# Nanobody side chains against a DUF2158 domain-containing protein

The target, a DUF2158 domain-containing protein from Enterobacterales: MSKSKNPRTPNYKLGDRVYLNSGGPEMTISDIELQIRTDEFTGTYRCQWFGGKKLERGTFPEESLTQTNPKS

The starting nanobody (VHH): EVQLVESGGGLVQPGGSLRLSCAASGRTSIIEAAGWFRQAPGKGRELVASIIIRTGPTYYPDSVEGRFTISRDNAKRMVYLQMNSLRAEDTAVYYCAATSRYSESDEYDYWGQGTQVTVSS

Folding the sequences together gives this model.
């Protein structure tokens, strides 16, 4: 697998607070996902949050995230 | 394997404050979240605070919101519970707990032995 000519740079960093564009709970960036062979940003993040008592996680494309609560 | 040891319990007057500490050892890099649970005699165990270790978000039930604060020091492998404005109903054994899994919050993987907190005049 060859390296990208213009590798994508993540817009968010570990610990950033984000929301899905469609709404939902405040989440935090727990991992910036990188390709194994090239270490280039895949365009996706792992996020964590508490849904009440439960520890939850999800993986989301950068395009689905915003830092402003869409329901505010 | 992860080991957790609580300290800081004791007797305190109503309205007083107490700080609990939890020292973690072993394979602590696998821990995703830590929490404090309490159990009063004849009652079920309840979560009173939790924290995501890597990024810091917290959760508190309404019964302790604004009075209890969980924090961590990842370099020292410590988790703390600051308890303020204590009431008689806060009397319980307090347990430090940690989990590496995304499951029901009251099913944490690792548990300390507990430390007694007694709020009495």
């Amino acid at each position: 697998m060859s390296k990208s000519k213009n590798p994508r740079t993540p817009n968010y960093k570990l610990g950033d607070r984000v929301y899905l564009n469609s709404g939902g709970p405040e989440m935090t960036i727990s991992d910036i996902e990188l390709q194994i062979r090239t270490d280039e940003f895949t365009g996706t993040y792992r996020c964590q949050w508490f849904g009440g008592k439960k520890l939850e996680r999800g993986t989301f494309p950068e395009e689905s995230l915003t830092q402003t609560n869409p329901k505010s | 394997e992860v080991q957790l040891v609580e300290s800081g319990g004791g007797l305190v007057q109503p309205g007083g404050s107490l700080r609990l500490s939890c020292a973690a050892s072993g394979r602590t890099s696998i821990i995703e979240a830590a929490g404090w649970f309490r159990q009063a005699p004849g009652k079920g165990r309840e979560l009173v605070a939790s924290i995501i270790i890597r990024t810091g978000p917290t959760y508190y039930p309404d019964s302790v919101e604004g009075r209890f604060t969980i924090s961590r020091d990842n370099a020292k492998r410590m988790v703390y519970l600051q308890m303020n404005s204590l009431r008689a109903e806060d009397t319980a054994v307090y347990y430090c707990a940690a989990t590496s899994r995304y499951s029901e919050s009251d099913e944490y993987d690792y548990w300390g032995q507990g430390t007694q907190v007694t709020v009495s005049s």

The site lay mostly on the target's strands. It combined a hydrophobic patch at F50 and L55, a polar stretch at T28, S30 and D31, and basic residues including R46, K53 and R57. The starting binder met it with all three CDR loops and framework residue L47.

All structures and binding effects here were computed, not measured in a laboratory. Each mutant carried one replacement in the binder, made on the running best. Numbering is sequential along each chain and follows no antibody scheme.

## The hydrophobic patch and the strand at T28

Given Y to L at position 102, the first mutant was expected to fall short of the starting design in binding the target. This CDR3 tyrosine had hydrogen-bonded to target Q48 and rested against Q48, L55, E56 and R57. Leucine offers neither a hydroxyl nor a broad ring, which may explain why no reliable complex emerged.

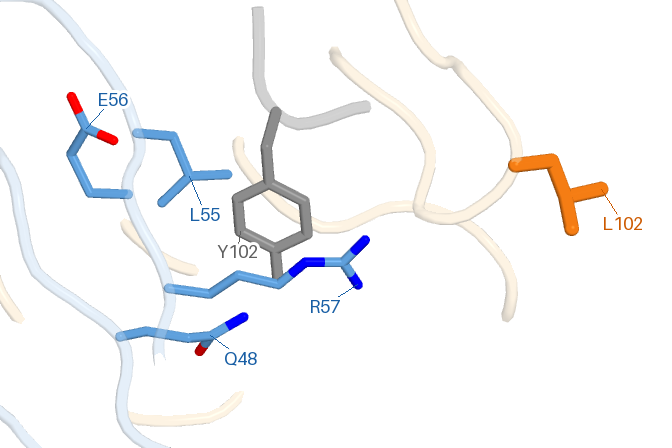
Y to L at position 102, overlaid on the earlier pose near target Q48, L55, E56 and R57, with the old side chain gray, the new one orange and target residues blue. The close-ups each come from a single predicted structure, whose polar contacts are dashed; only those that persist from model to model count as bonds in the text.

With I to E at position 51, the predicted grip on the target loosened. The CDR2 isoleucine had only grazed target F50, and the mutant could not be placed with confidence. This position usually faces a nanobody's core, so a charge there may have unsettled the loop.

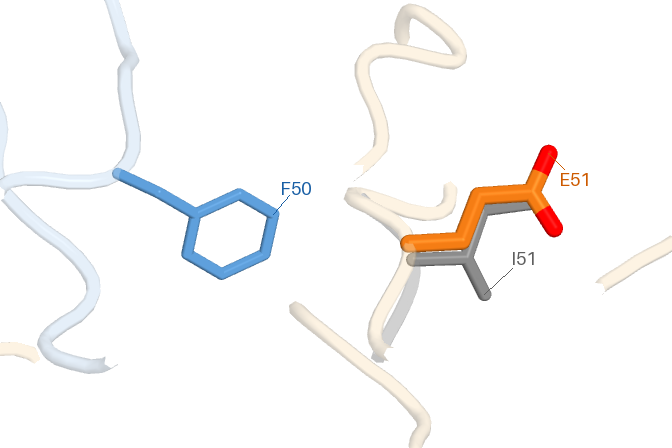
I to E at position 51, with target F50.

Replacing P with S at position 57 appeared to impair modelled binding. The CDR2 proline had lain against target T28, whereas the serine mutant found no dependable pose. Proline supplies both a nonpolar surface and a stiff backbone, and either could have mattered.

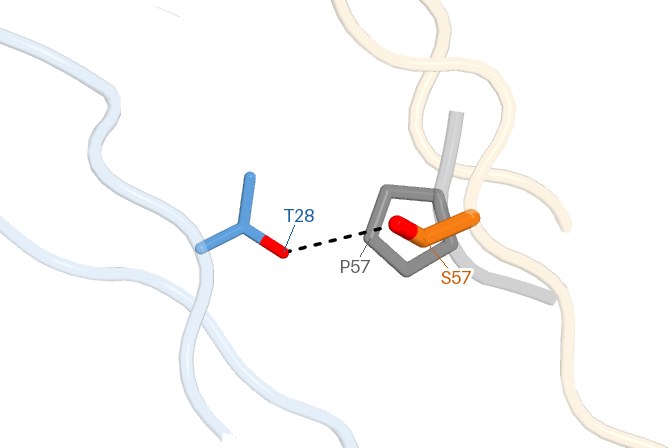
P to S at position 57, with target T28.

## Around the target's arginines

For D to G at position 106, predicted affinity was higher than for the running best. The CDR3 aspartate had made no lasting contact, and glycine merely brushed target K54 and L55, but the surroundings shifted. Binder E32 gained salt bridges to target R46 and R57, and binder S105 a hydrogen bond to target E56. Binder Y102 lost its hydrogen bond to target Q48 and its packing on L55 and E56. Glycine probably let the loop settle differently. This mutant became the running best.

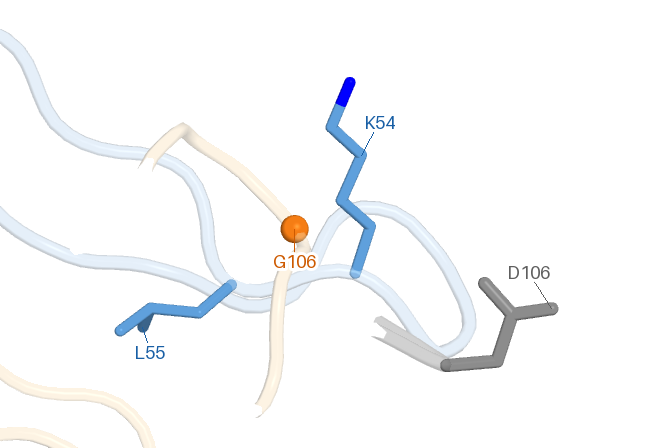
D to G at position 106, with the old binder overlaid on the new pose near target K54 and L55.

When R to Y was tried at position 101, computed binding dropped sharply. The CDR3 arginine had sat near target R46, a pairing of like charges that might seem worth removing. Yet tyrosine left no credible complex, and the contacts did not explain why.

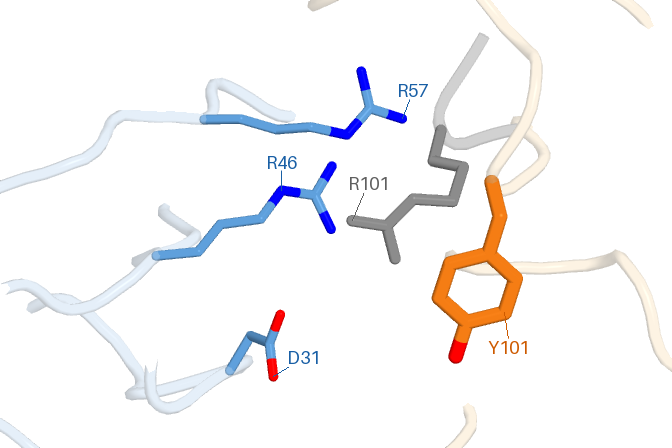
R to Y at position 101, with target D31, R46 and R57.

Given E to R at position 32, the mutant was expected to fall far short of the running best. The CDR1 glutamate had bridged target R46 and R57 and hydrogen-bonded to Q48. Reversing its charge presumably turned attraction into repulsion, and no convincing pose remained.

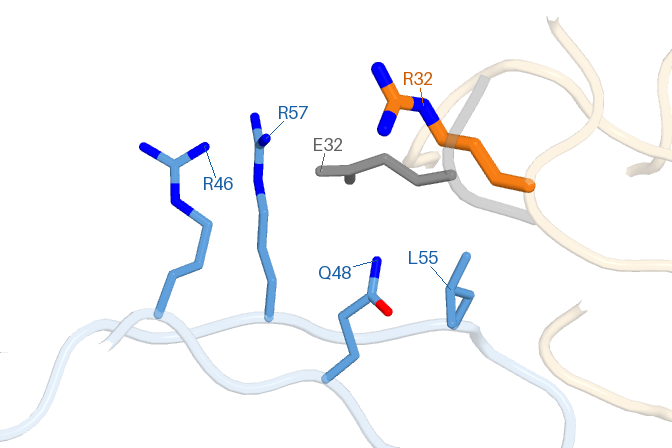
E to R at position 32, with target R46, Q48, L55 and R57.

With R to L at position 101, the modelled grip loosened greatly. Leucine, like tyrosine, removed the positive charge beside target R46 but gave no reliable complex. Since an aliphatic and an aromatic replacement both fared badly, arginine may have had another role, perhaps in shaping CDR3.

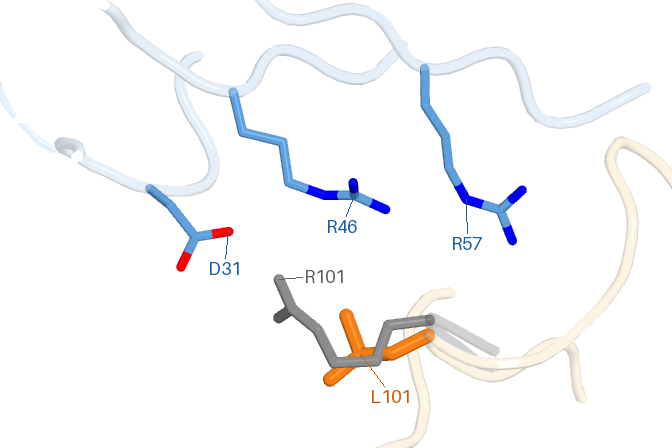
R to L at position 101, overlaid on the earlier pose near target D31, R46 and R57.

## The tip of CDR2 and the base of CDR3

Replacing R with K at position 54 appeared to improve predicted binding. Lysine kept the arginine's salt bridge to target D31 and its hydrogen bond to the backbone of target S30, while trading packing on target L14 for packing on S30. The slimmer side chain may have fitted this strand more closely with the same charge. The replacement was carried forward.

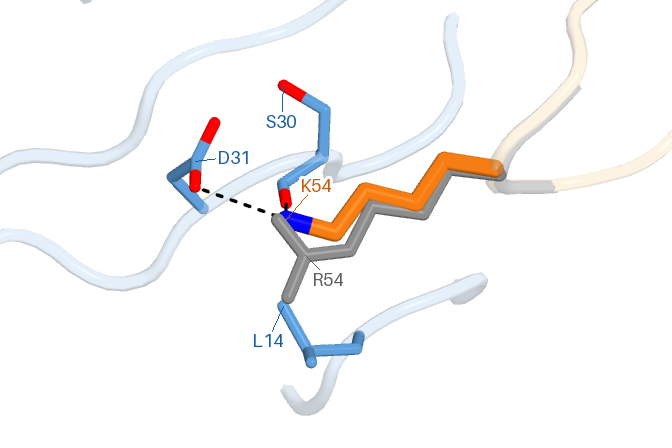
R to K at position 54, with target L14, S30 and D31.

For Y to S at position 108, computed affinity was much lower. The CDR3 tyrosine had only skimmed target F50 and K53, yet the serine mutant had no trustworthy pose. Such light contacts hardly explained the loss, though the ring may have braced the loop.

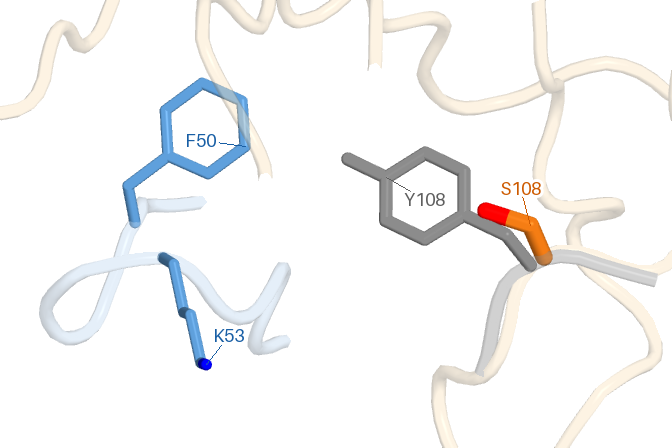
Y to S at position 108, overlaid on the earlier pose near target F50 and K53.

When T to S was tried at position 55, modelled binding fell steeply. The CDR2 threonine had nestled against target G15 and T28 and hydrogen-bonded to T28. Serine retains the hydroxyl but lacks the methyl group. No confident placement emerged, suggesting that a hydroxyl alone was insufficient.

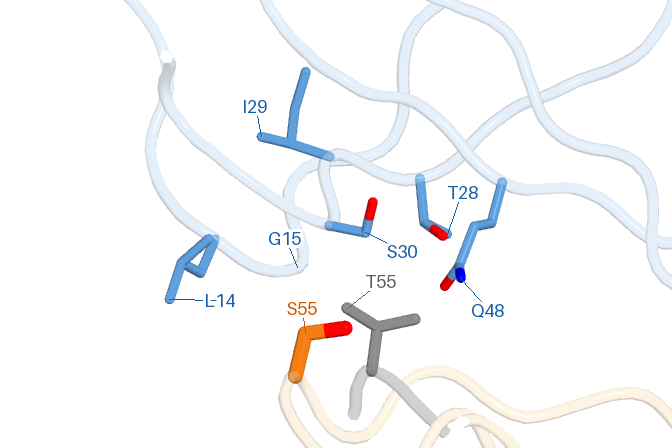
T to S at position 55, with target G15, T28 and neighbouring residues.

Given T to I at position 99, the mutant was expected to surpass the running best in binding the target. Both side chains packed on target L55, but the more hydrophobic isoleucine plausibly suited that leucine better. Elsewhere in CDR3, the S100 backbone gained a hydrogen bond to target R57, G106 bonded backbone to backbone with target L55, and E107 settled against target K54. Binder R101 no longer crowded target R46. Although binder E32 lost its bond to target Q48 and binder A33 left target L55, this became the running best.

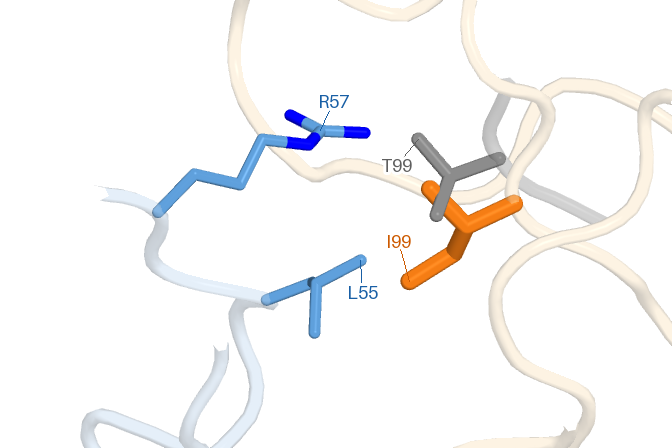
T to I at position 99, with target L55 and R57.

## CDR2 and CDR3 along the strands

With T to G at position 55, the predicted grip loosened. Threonine's contacts with target G15 and T28 vanished, and binder K54 lost its salt bridge to target D31. New hydrogen bonds may have partly compensated: the binder's backbone reached target R17 from positions 55 and 56 and target T28 from position 54, while binder E32 regained target Q48.

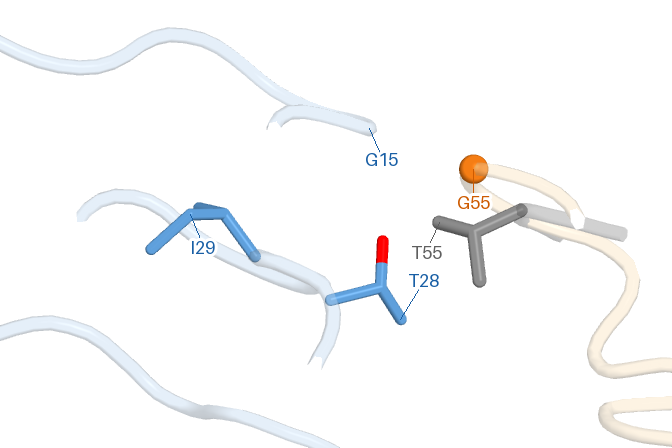
T to G at position 55, with target G15, T28 and I29.

Replacing G with W at position 106 appeared to impair computed binding. Tryptophan lay against target L55 and R57, but glycine's backbone bond to L55 disappeared. Binder E32 recovered its bond to target Q48, while binder A33 and E107 lost their packing on target F50 and K54, respectively. Like the original aspartate, a side chain here seemed to hinder the loop's close approach.

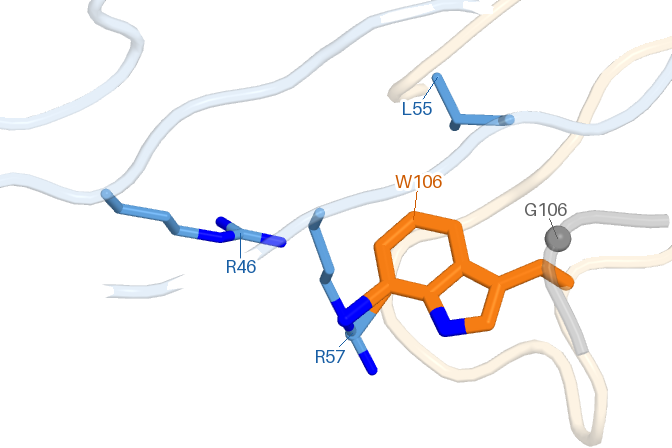
G to W at position 106, with target R46, L55 and R57.

For I to V at position 52, predicted affinity was far lower. The CDR2 isoleucine had spanned target Q48, W49, F50 and L55, whereas valine, one carbon smaller, reached only F50. Binder K54 also lost its packing on target S30, and binder T55 its hydrogen bond to target T28. Underfilling this spot apparently disturbed the neighbouring contacts too.

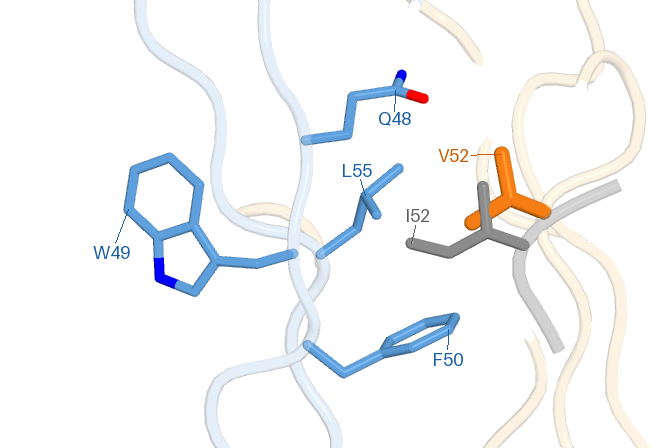
I to V at position 52, with target Q48, W49, F50 and L55.

When T to S at position 55 was tried again, now alongside binder I99, modelled binding again dropped sharply. This time a pose emerged, in which serine kept the hydrogen bond and packing with target T28 but missed G15. That pointed to threonine's methyl group as important to the fit.

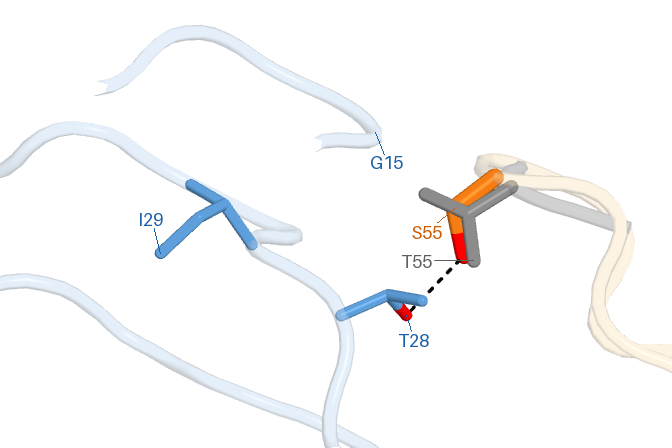
T to S at position 55, with target G15, T28 and I29.

Given K to R at position 54, a return to the starting residue, the mutant was expected to bind much more weakly than the running best. Arginine kept the bonds to target D31 and the S30 backbone but not the packing on S30. Binder I52 lost target W49, and binder T55 lost target G15 and its bond to T28. The bulkier side chain probably displaced CDR2, outweighing new contacts from binder E32 to target Q48 and L55 and from binder F37 to target K53.

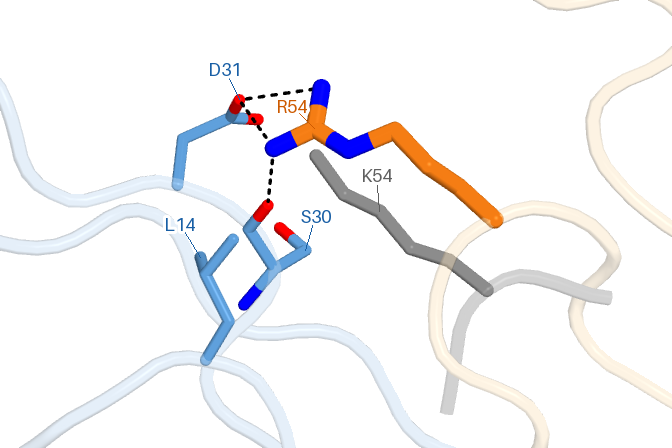
K to R at position 54, with target L14, S30 and D31.

With T to L at position 55, the computed grip loosened severely. Leucine, larger and without a hydroxyl, left target G15 and T28 for S30. Binder K54 lost its hold on target S30 and binder I52 lost target W49, although binder E32 gained target Q48 and L55. Taken with serine and glycine, this suggested that the spot called for threonine's particular shape and polarity.

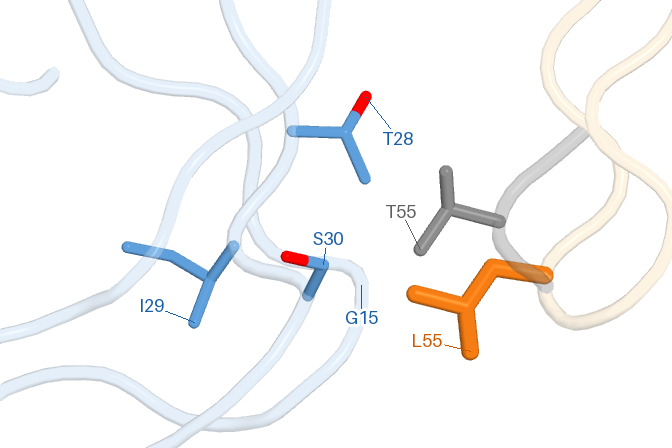
T to L at position 55, with target G15, T28, I29 and S30.

Replacing S with T at position 50 appeared to impair predicted binding greatly. Both CDR2 residues leaned on target F50. Binder E107 lost its packing on target K54, which instead bonded to the backbone of binder S105. The extra methyl may have crowded the interface, but these modest shifts did not explain so large an effect.

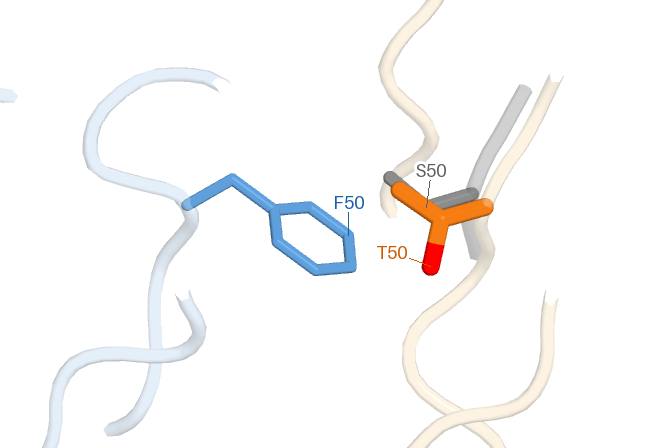
S to T at position 50, with target F50.

For E to R at position 104, predicted affinity was similar to that of the running best, which was retained. Either CDR3 side chain only brushed target R57. Unlike position 32, this position formed no salt bridge, which probably explained its tolerance of a charge reversal.

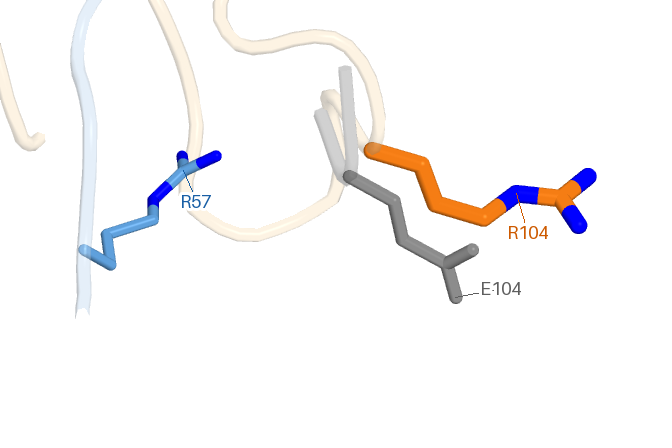
E to R at position 104, with target R57.

## The interface as a whole

The overall best design carried D to G at position 106, R to K at position 54 and T to I at position 99. It was predicted to bind far better than the start, through a confidently modelled interface.

Its sequence: EVQLVESGGGLVQPGGSLRLSCAASGRTSIIEAAGWFRQAPGKGRELVASIIIKTGPTYYPDSVEGRFTISRDNAKRMVYLQMNSLRAEDTAVYYCAAISRYSESGEYDYWGQGTQVTVSS

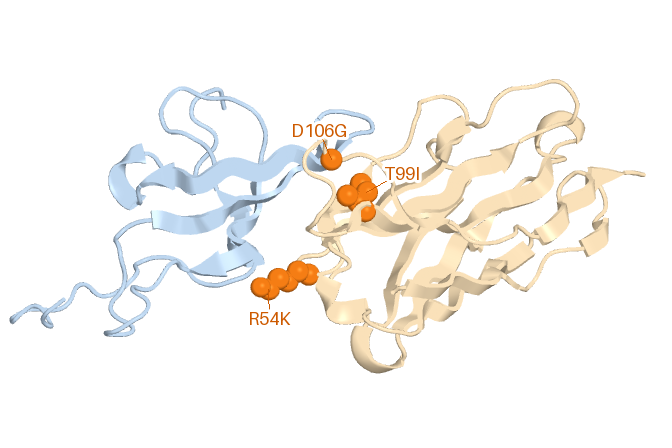
The final complex, with the target pale blue, the binder pale orange and side chains that differ from the start as orange spheres.

On the target's hydrophobic patch, the predictions favored isoleucine at binder positions 52 and 99 and a small serine at 50, with binder A33 and Y59 also resting on target F50. Along the polar stretch, they favored lysine at binder position 54 for target S30 and D31, threonine at 55 for G15 and T28, and proline at 57 for T28. They also favored an acid at binder position 32 facing target R46 and R57, and glycine at 106, whose backbone paired with target L55.

They disfavored a positive charge at binder position 32, an acid at 51, bulk at 106 and even small size changes in CDR2. Binder R101, Y102 and Y108 were best left alone in the mutants tested, a reminder that a residue with few or seemingly unfavorable contacts can still matter to predicted binding.